Student: A phenylalanine follows a glycine in a loop of the target, a bacterial molybdopterin synthase sulfur carrier subunit, and a nanobody is modelled against it.

The target sequence is: MRVNVHFYGFVRDVVDTSRIAIETSQDISVRELLDLASKRFGEALRERLLSGSGELQANVRVFVGEDETASLETPISDGQNGSTEVKVFVLSATAGG

The starting nanobody is: QVQLQESGGGSVQPGGSLTLSCAASGYGVSVLPTGWFRQAPGKENEGVAAINGEGDELTYADSVKGRFTISRDNAKDTVYLRMNSLKPEDTAIYYCASIRRNYVTGRTRLYWGQGTQVTVSS

The predicted pose of the binder on its target:
């Protein structure tokens, strides 16, 4: 399965490209997807997206296809053609809000 | 169905001003935080300004602080971006985005406008 991850908003200083593709042989959760993206771009991205407790920052929204994910534990299933689109929006420059 | 409509773009000289508007309409949705984003030719999308649902948390990209002001009119479900002291590097397509809950379906969805062009050149 291929997951195409798109970054929008106040994230440009922590990612060097707005799009990456992640190939996986099995279903992964939104949390696992964000962990893989953080390994690609570094700890600064992880800190932008996740709190110290591992929860999504209040200013971050994640969409699987057209729908916002209900939790980070939601499995990402194959889309049509064996790929899925995930959008990560950072709605402000700080996690405060 | 929710629609976002940007307006107010155009061409101005350096040092000029423009005000962008983003009006939202549709059934079965509530207003959520709205932001302005831009994309210049050959560059990645970047956040410009954002305002939360209460209107009391404002965020600006460092490149626009002191020059741009975001505001919202809740009665009109409209968000504004007042841009002063415009520079050539502000040239881009400006998009508004909103996260809206459709309380009929219970789904929260992301909405983008179609974009409005801002060009700053002599």

How do they meet?

Tutor: That residue is target Phe10, covered by the binder's CDR2. CDR3 lies across the target's hydrophobic Phe63, Phe89 and Leu91 and its acidic loop of Glu66, Asp67 and Glu68. Nanobody numbering is sequential along the chain. All structures and binding outcomes here are computed estimates, and none has been measured. Each variant is compared with the baseline, the best design so far.

Student: In CDR2, Ala50 touches target Phe10, and Thr59 touches Phe10, Ser92 and Ala93. What does p.Ala50Tyr/p.Thr59Leu do?

Tutor: It ranks lower. Its placement is uncertain, so the new contacts are unknown, but two larger side chains may crowd Phe10.

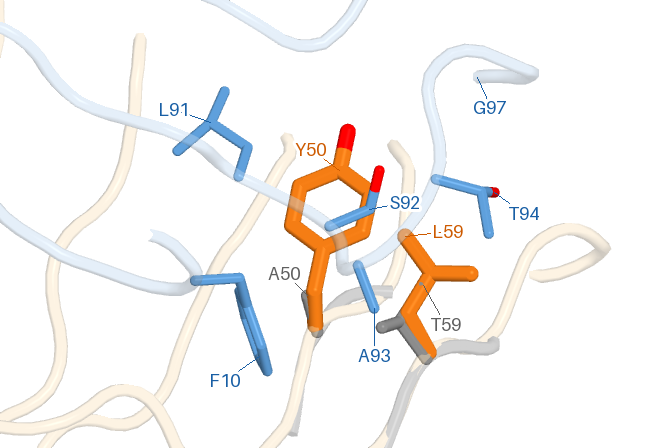
The replacements p.Ala50Tyr/p.Thr59Leu are overlaid on the baseline pose near target Phe10, Ser92 and Ala93, with old side chains gray, new ones orange and target residues blue. Dashes in these pictures mark polar contacts in a single prediction; the text follows the consensus of the predictions, so the two can differ.

Student: What about p.Glu57Lys/p.Leu110Phe? Glu57 meets target Gly97, while Leu110 in CDR3 rests on target Phe63 and Phe89.

Tutor: Predicted binding is reduced, and no reliable pose emerges. A rigid ring may fit poorly against those phenylalanines, though the charge reversal could also be responsible.

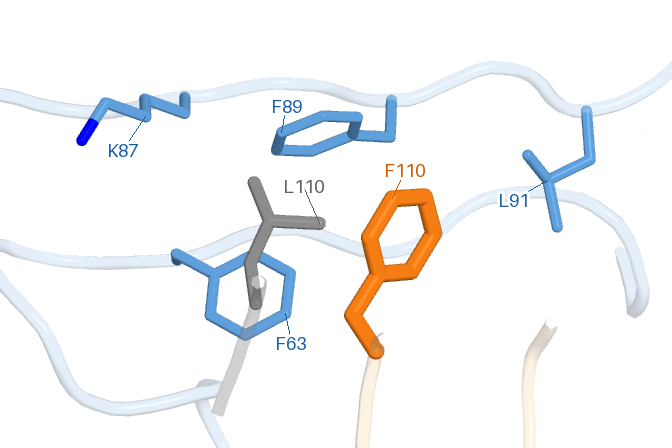
Here p.Leu110Phe is shown beside target Phe63 and Phe89.

Student: In p.Thr59Ile/p.Ile99Leu, the threonine by target Phe10 changes along with CDR3's Ile99, which contacts target Arg61, Phe63 and Leu91. How does it fare?

Tutor: The predicted effect is negative. Without a dependable structure, I can only suggest that polarity matters at 59, or side-chain branching at 99.

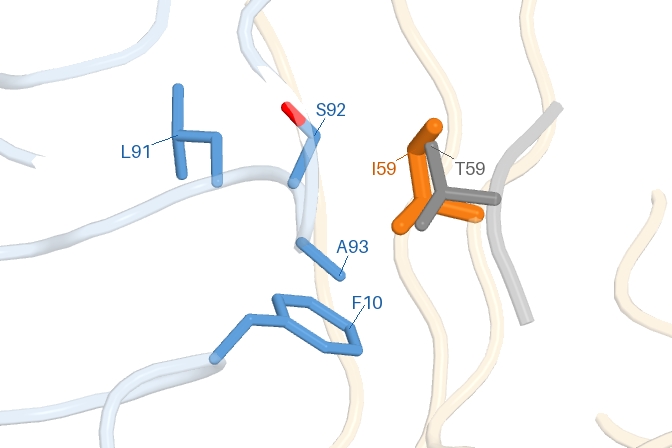
Target Phe10, Ser92 and Ala93 appear around p.Thr59Ile.

Student: And p.Thr59Asp/p.Arg107Asp? It alters the same threonine and a CDR3 arginine that only grazes target Asp67.

Tutor: This ranks lower, with its geometry unresolved. One new carboxylate would lie near an aromatic ring and the other near the acidic loop, and either could be unfavorable.

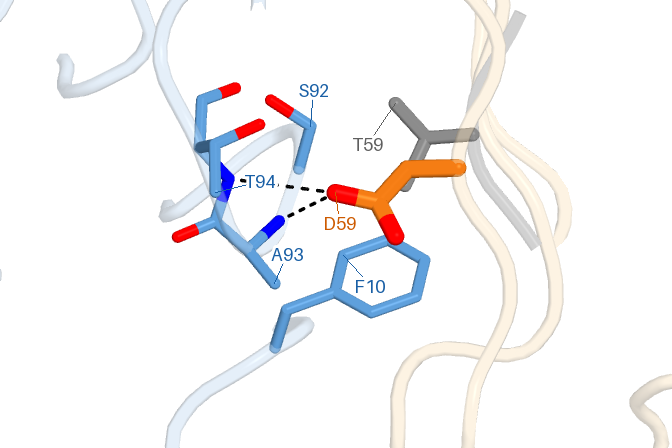
The view shows p.Thr59Asp with target Phe10, Ser92 and Ala93.

Student: Binder Arg109 forms a salt bridge with target Glu66, and Ile99 sits on the hydrophobic patch. What happens with p.Ile99Asn/p.Arg109His?

Tutor: Predicted binding is reduced. The contacts cannot be read reliably, but asparagine offers less nonpolar surface, and histidine is shorter than arginine and mostly neutral.

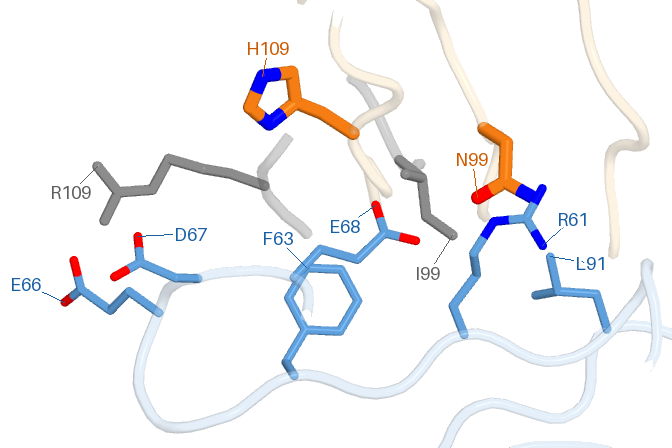
Target Arg61, Phe63 and Glu66 are drawn with p.Ile99Asn/p.Arg109His.

Student: How about p.Ile99Gly/p.Leu110Lys, which replaces two side chains lying against target Phe63?

Tutor: It ranks far lower and has no trustworthy pose. Glycine removes a side chain and lysine brings charge to an aromatic surface, so the pair probably leaves the patch poorly covered.

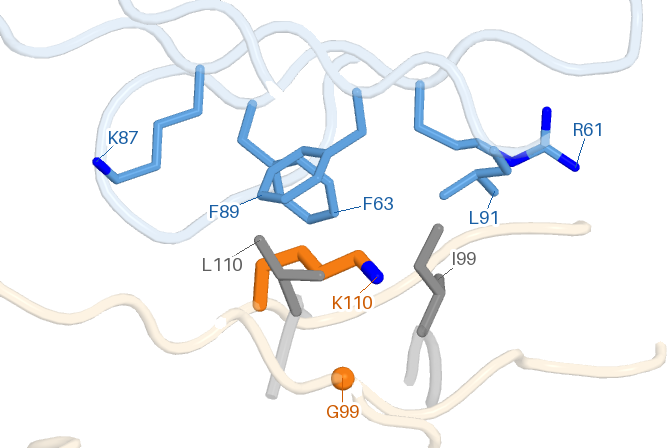
Here p.Ile99Gly/p.Leu110Lys appears with target Phe63, Phe89 and Leu91.

Student: And p.Ile99Val/p.Leu110Phe, at those same positions?

Tutor: The predicted effect is negative, and the arrangement is uncertain. Both residues remain hydrophobic, which suggests that shape matters too. Phe110 now appears in two lower-ranked variants, though never alone.

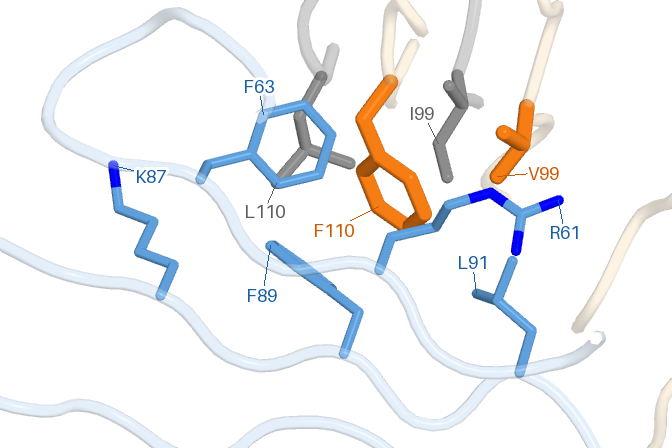
Target Phe63, Phe89 and Leu91 are shown around p.Ile99Val/p.Leu110Phe.

Student: Binder Thr108 lies against target Glu68, their backbones hydrogen-bonded. What does p.Thr108Val/p.Leu110Pro do, changing it along with the leucine on Phe63 and Phe89?

Tutor: Predicted binding is improved, and both replacements enter the baseline. Val108 keeps the packing and backbone bond with Glu68, and Pro110 meets both phenylalanines. Elsewhere, binder Glu44 gains contact with target Arg12, while Ile99 loses target Leu91. Valine favors an extended backbone and proline restricts motion, so they may steady CDR3, but their contributions cannot be separated.

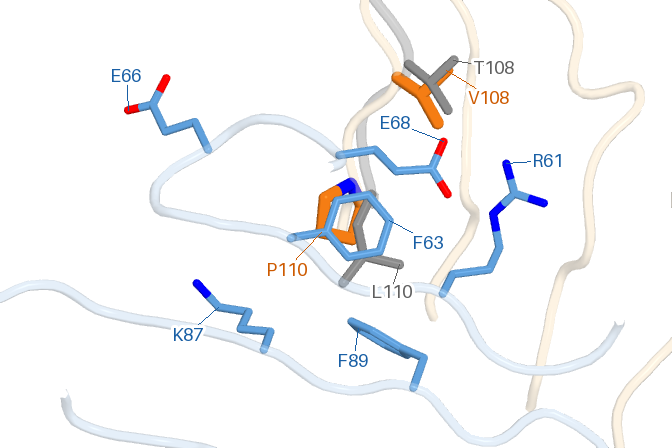
The view shows p.Thr108Val/p.Leu110Pro beside target Phe63, Glu68 and Phe89.

Student: In this baseline, Arg109 forms salt bridges with target Glu66 and Asp67, while CDR2's Leu58 has no consistent contact. What of p.Leu58Phe/p.Arg109His?

Tutor: It ranks far lower. The model cannot place it confidently, but losing those charge pairs is a plausible cause, and the earlier His109 variant agrees.

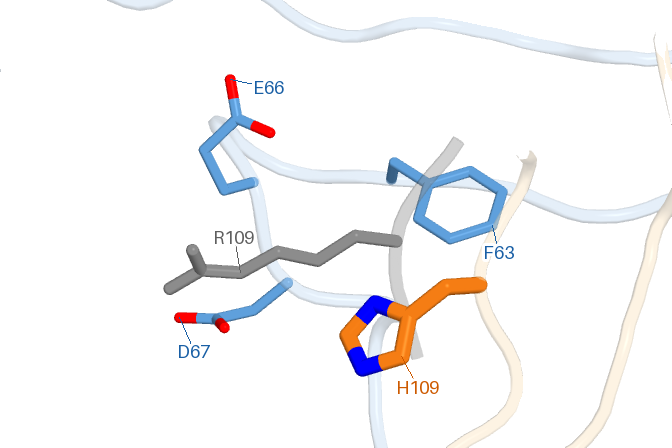
Target Glu66 and Asp67 appear beside p.Arg109His.

Student: What does p.Arg109Tyr/p.Pro110Tyr give, replacing that bridging arginine and the proline on the target's phenylalanines?

Tutor: The predicted effect is strongly negative, with no clear pose. Tyrosine cannot supply the positive charge at 109, and at 110 it may be too bulky while also releasing proline's constraint.

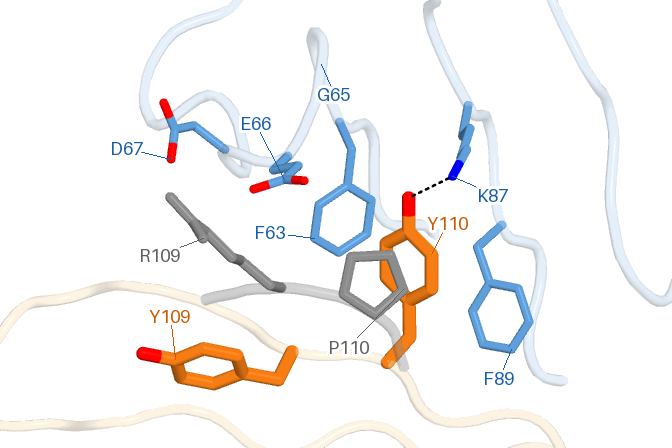
Here p.Arg109Tyr/p.Pro110Tyr is drawn with target Phe63, Glu66, Asp67 and Phe89.

Student: Arg107 now has a salt bridge to target Asp67, and Val108 pairs with target Glu68. How does p.Arg107Ser/p.Val108Ile compare?

Tutor: It ranks lower. Its contacts are uncertain, but serine gives up the charge, and isoleucine may be too large for valine's space.

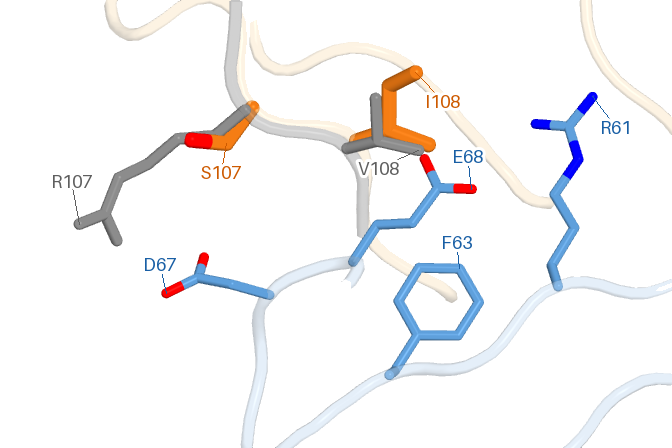
Target Asp67 and Glu68 are shown with p.Arg107Ser/p.Val108Ile.

Student: And p.Arg107Val/p.Arg109Lys, which changes both arginines that bridge to the acidic loop?

Tutor: Predicted binding is reduced, again without a reliable structure. One lysine apparently cannot stand in for two arginines, whose guanidinium groups reach further and offer more hydrogen bonds.

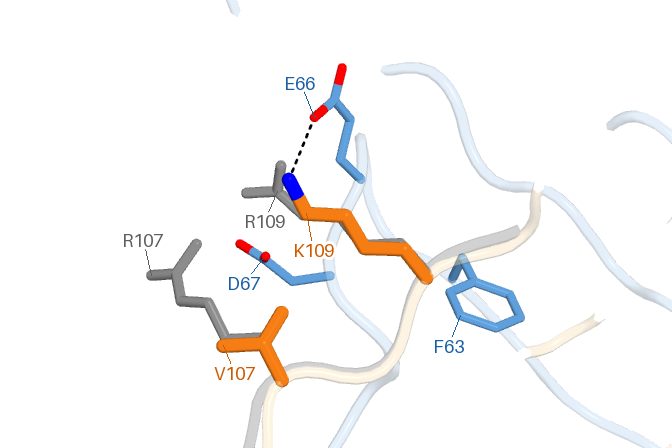
The view shows p.Arg107Val/p.Arg109Lys near target Glu66 and Asp67.

Student: What follows from p.Ala50Ser/p.Val108Ala, at the contacts with target Phe10 and Glu68 respectively?

Tutor: Predicted binding is greatly reduced, and the pose is doubtful. A hydroxyl may suit Phe10 poorly, or alanine may provide too little packing and backbone support.

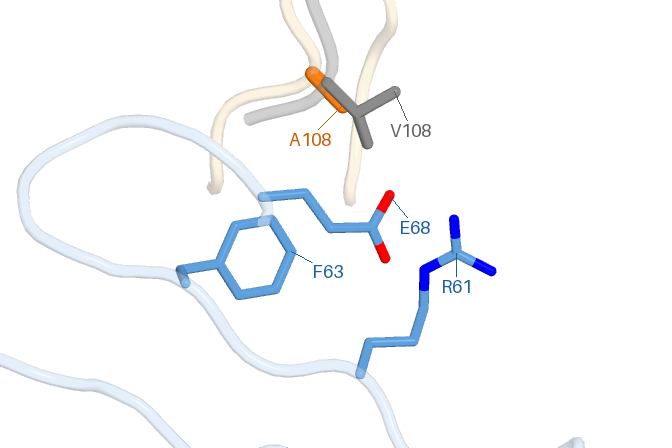
Here p.Val108Ala is overlaid on the baseline pose near target Arg61, Phe63 and Glu68.

Student: In p.Leu58Gln/p.Val108Arg, the leucine has no regular partner and the valine lies along target Glu68. Where does this variant rank?

Tutor: Far lower, with no dependable placement. Arginine might seem suited to a glutamate, but target Arg61 and Phe63 are also nearby, so repulsion or crowding is possible. Both variants altering Leu58 fall sharply, so that position may matter too.

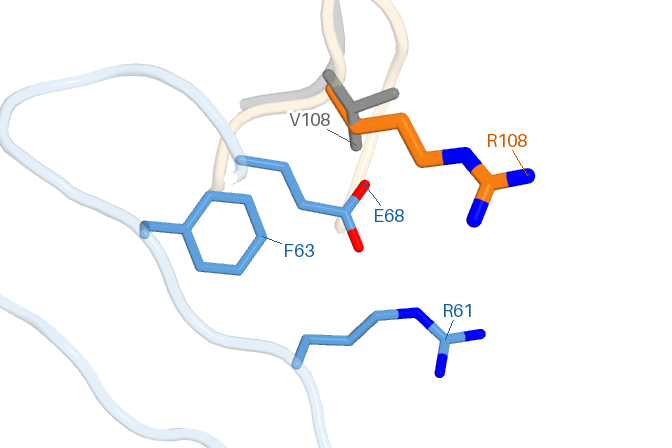
Target Arg61, Phe63 and Glu68 are drawn around p.Val108Arg.

Student: Pro33 in CDR1 touches target Leu91, while Tyr103 in CDR3 makes no lasting contact. What does p.Pro33Trp/p.Tyr103Val do?

Tutor: It ranks far higher and becomes the baseline. Trp33 lies against target Phe89 and Leu91 and hydrogen-bonds to the Leu91 backbone, while Val103 has no steady partner. Binder Asn45 also gains contact with target Tyr8, and Ile99 with Phe89. The indole's broad surface and NH donor offer a likely explanation, although Val103 could contribute indirectly.

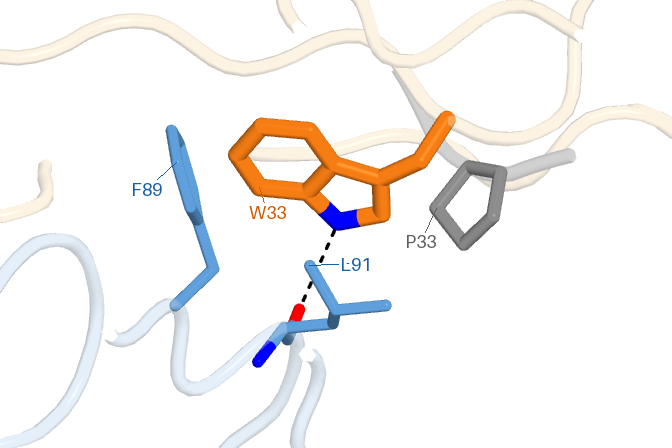
The view shows p.Pro33Trp beside target Phe89 and Leu91.

Student: What about p.Trp33Pro/p.Val108Thr? It reverts that tryptophan on Phe89 and Leu91, and a valine now touching target Phe63 as well as Glu68.

Tutor: The predicted effect is strongly negative. Pro33 touches only Leu91, without the hydrogen bond, and Thr108 keeps its Glu68 interactions but misses Phe63. Those losses probably explain the drop, and retaining Val103 does not prevent it.

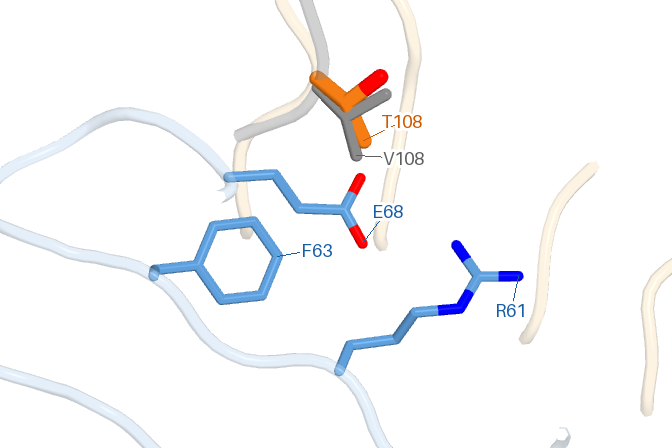
Here p.Val108Thr appears with target Arg61, Phe63 and Glu68.

Student: Neither Ser30 in CDR1 nor Gly53 in CDR2 consistently reaches the target. How does p.Ser30Arg/p.Gly53Val fare?

Tutor: Predicted binding is essentially unchanged, so the baseline stays. Neither new side chain finds a stable partner, which probably explains the result. Binder Trp112 picks up target Lys87 without evident benefit.

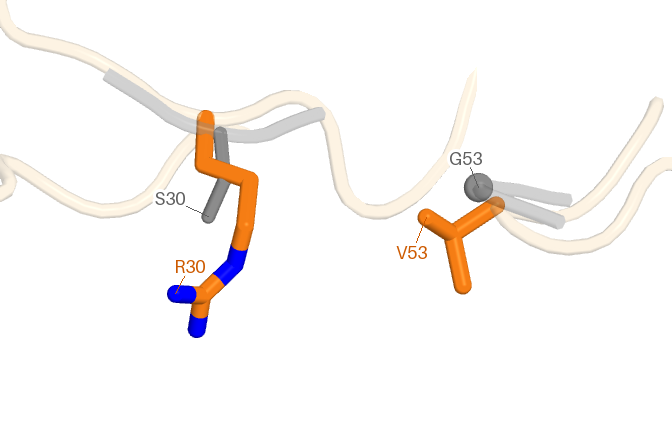
The replacements p.Ser30Arg/p.Gly53Val are shown with no target residue close enough to draw.

Student: Which design is best overall?

Tutor: The one carrying p.Pro33Trp/p.Tyr103Val/p.Thr108Val/p.Leu110Pro. It ranks far higher than the start, and its interface is predicted with confidence.

Its sequence is: QVQLQESGGGSVQPGGSLTLSCAASGYGVSVLWTGWFRQAPGKENEGVAAINGEGDELTYADSVKGRFTISRDNAKDTVYLRMNSLKPEDTAIYYCASIRRNVVTGRVRPYWGQGTQVTVSS

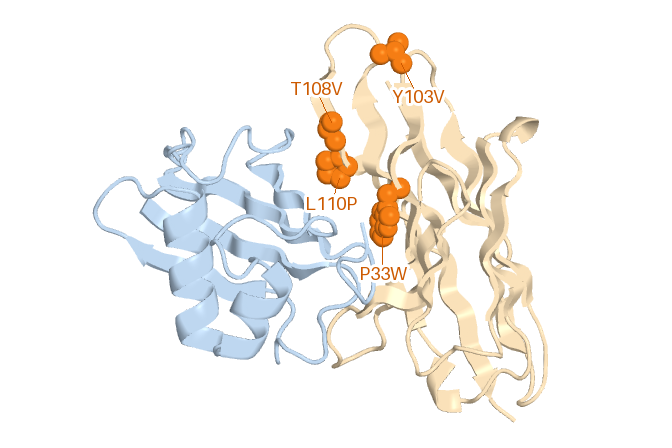
The whole complex shows the target in pale blue and the binder in pale orange, with binder Trp33, Val103, Val108 and Pro110 as orange spheres.

Student: What does this target want from a binder?

Tutor: The predictions favor closely fitted hydrophobic cover over target Phe63, Phe89 and Leu91: tryptophan at binder position 33, isoleucine at 99, valine at 108 and proline at 110. At the acidic loop, they favor arginines at 107 and 109 for Asp67 and Glu66, with the backbone of 108 bonded to Glu68. Target Phe10 appears to suit the binder's small Ala50 and Thr59. Framework residues Phe37, Glu44 to Gly47 and Trp112 complete the modelled interface around target Tyr8, Gly9, Arg12 and Ser18, though no variant tests them.

Because the replacements come in pairs, each preference is an inference. Still, the predictions argue against removing those arginines, putting aromatic rings or lysine at 110, placing alanine or arginine at 108, reshaping Ile99, or adding bulk or charge beside Phe10.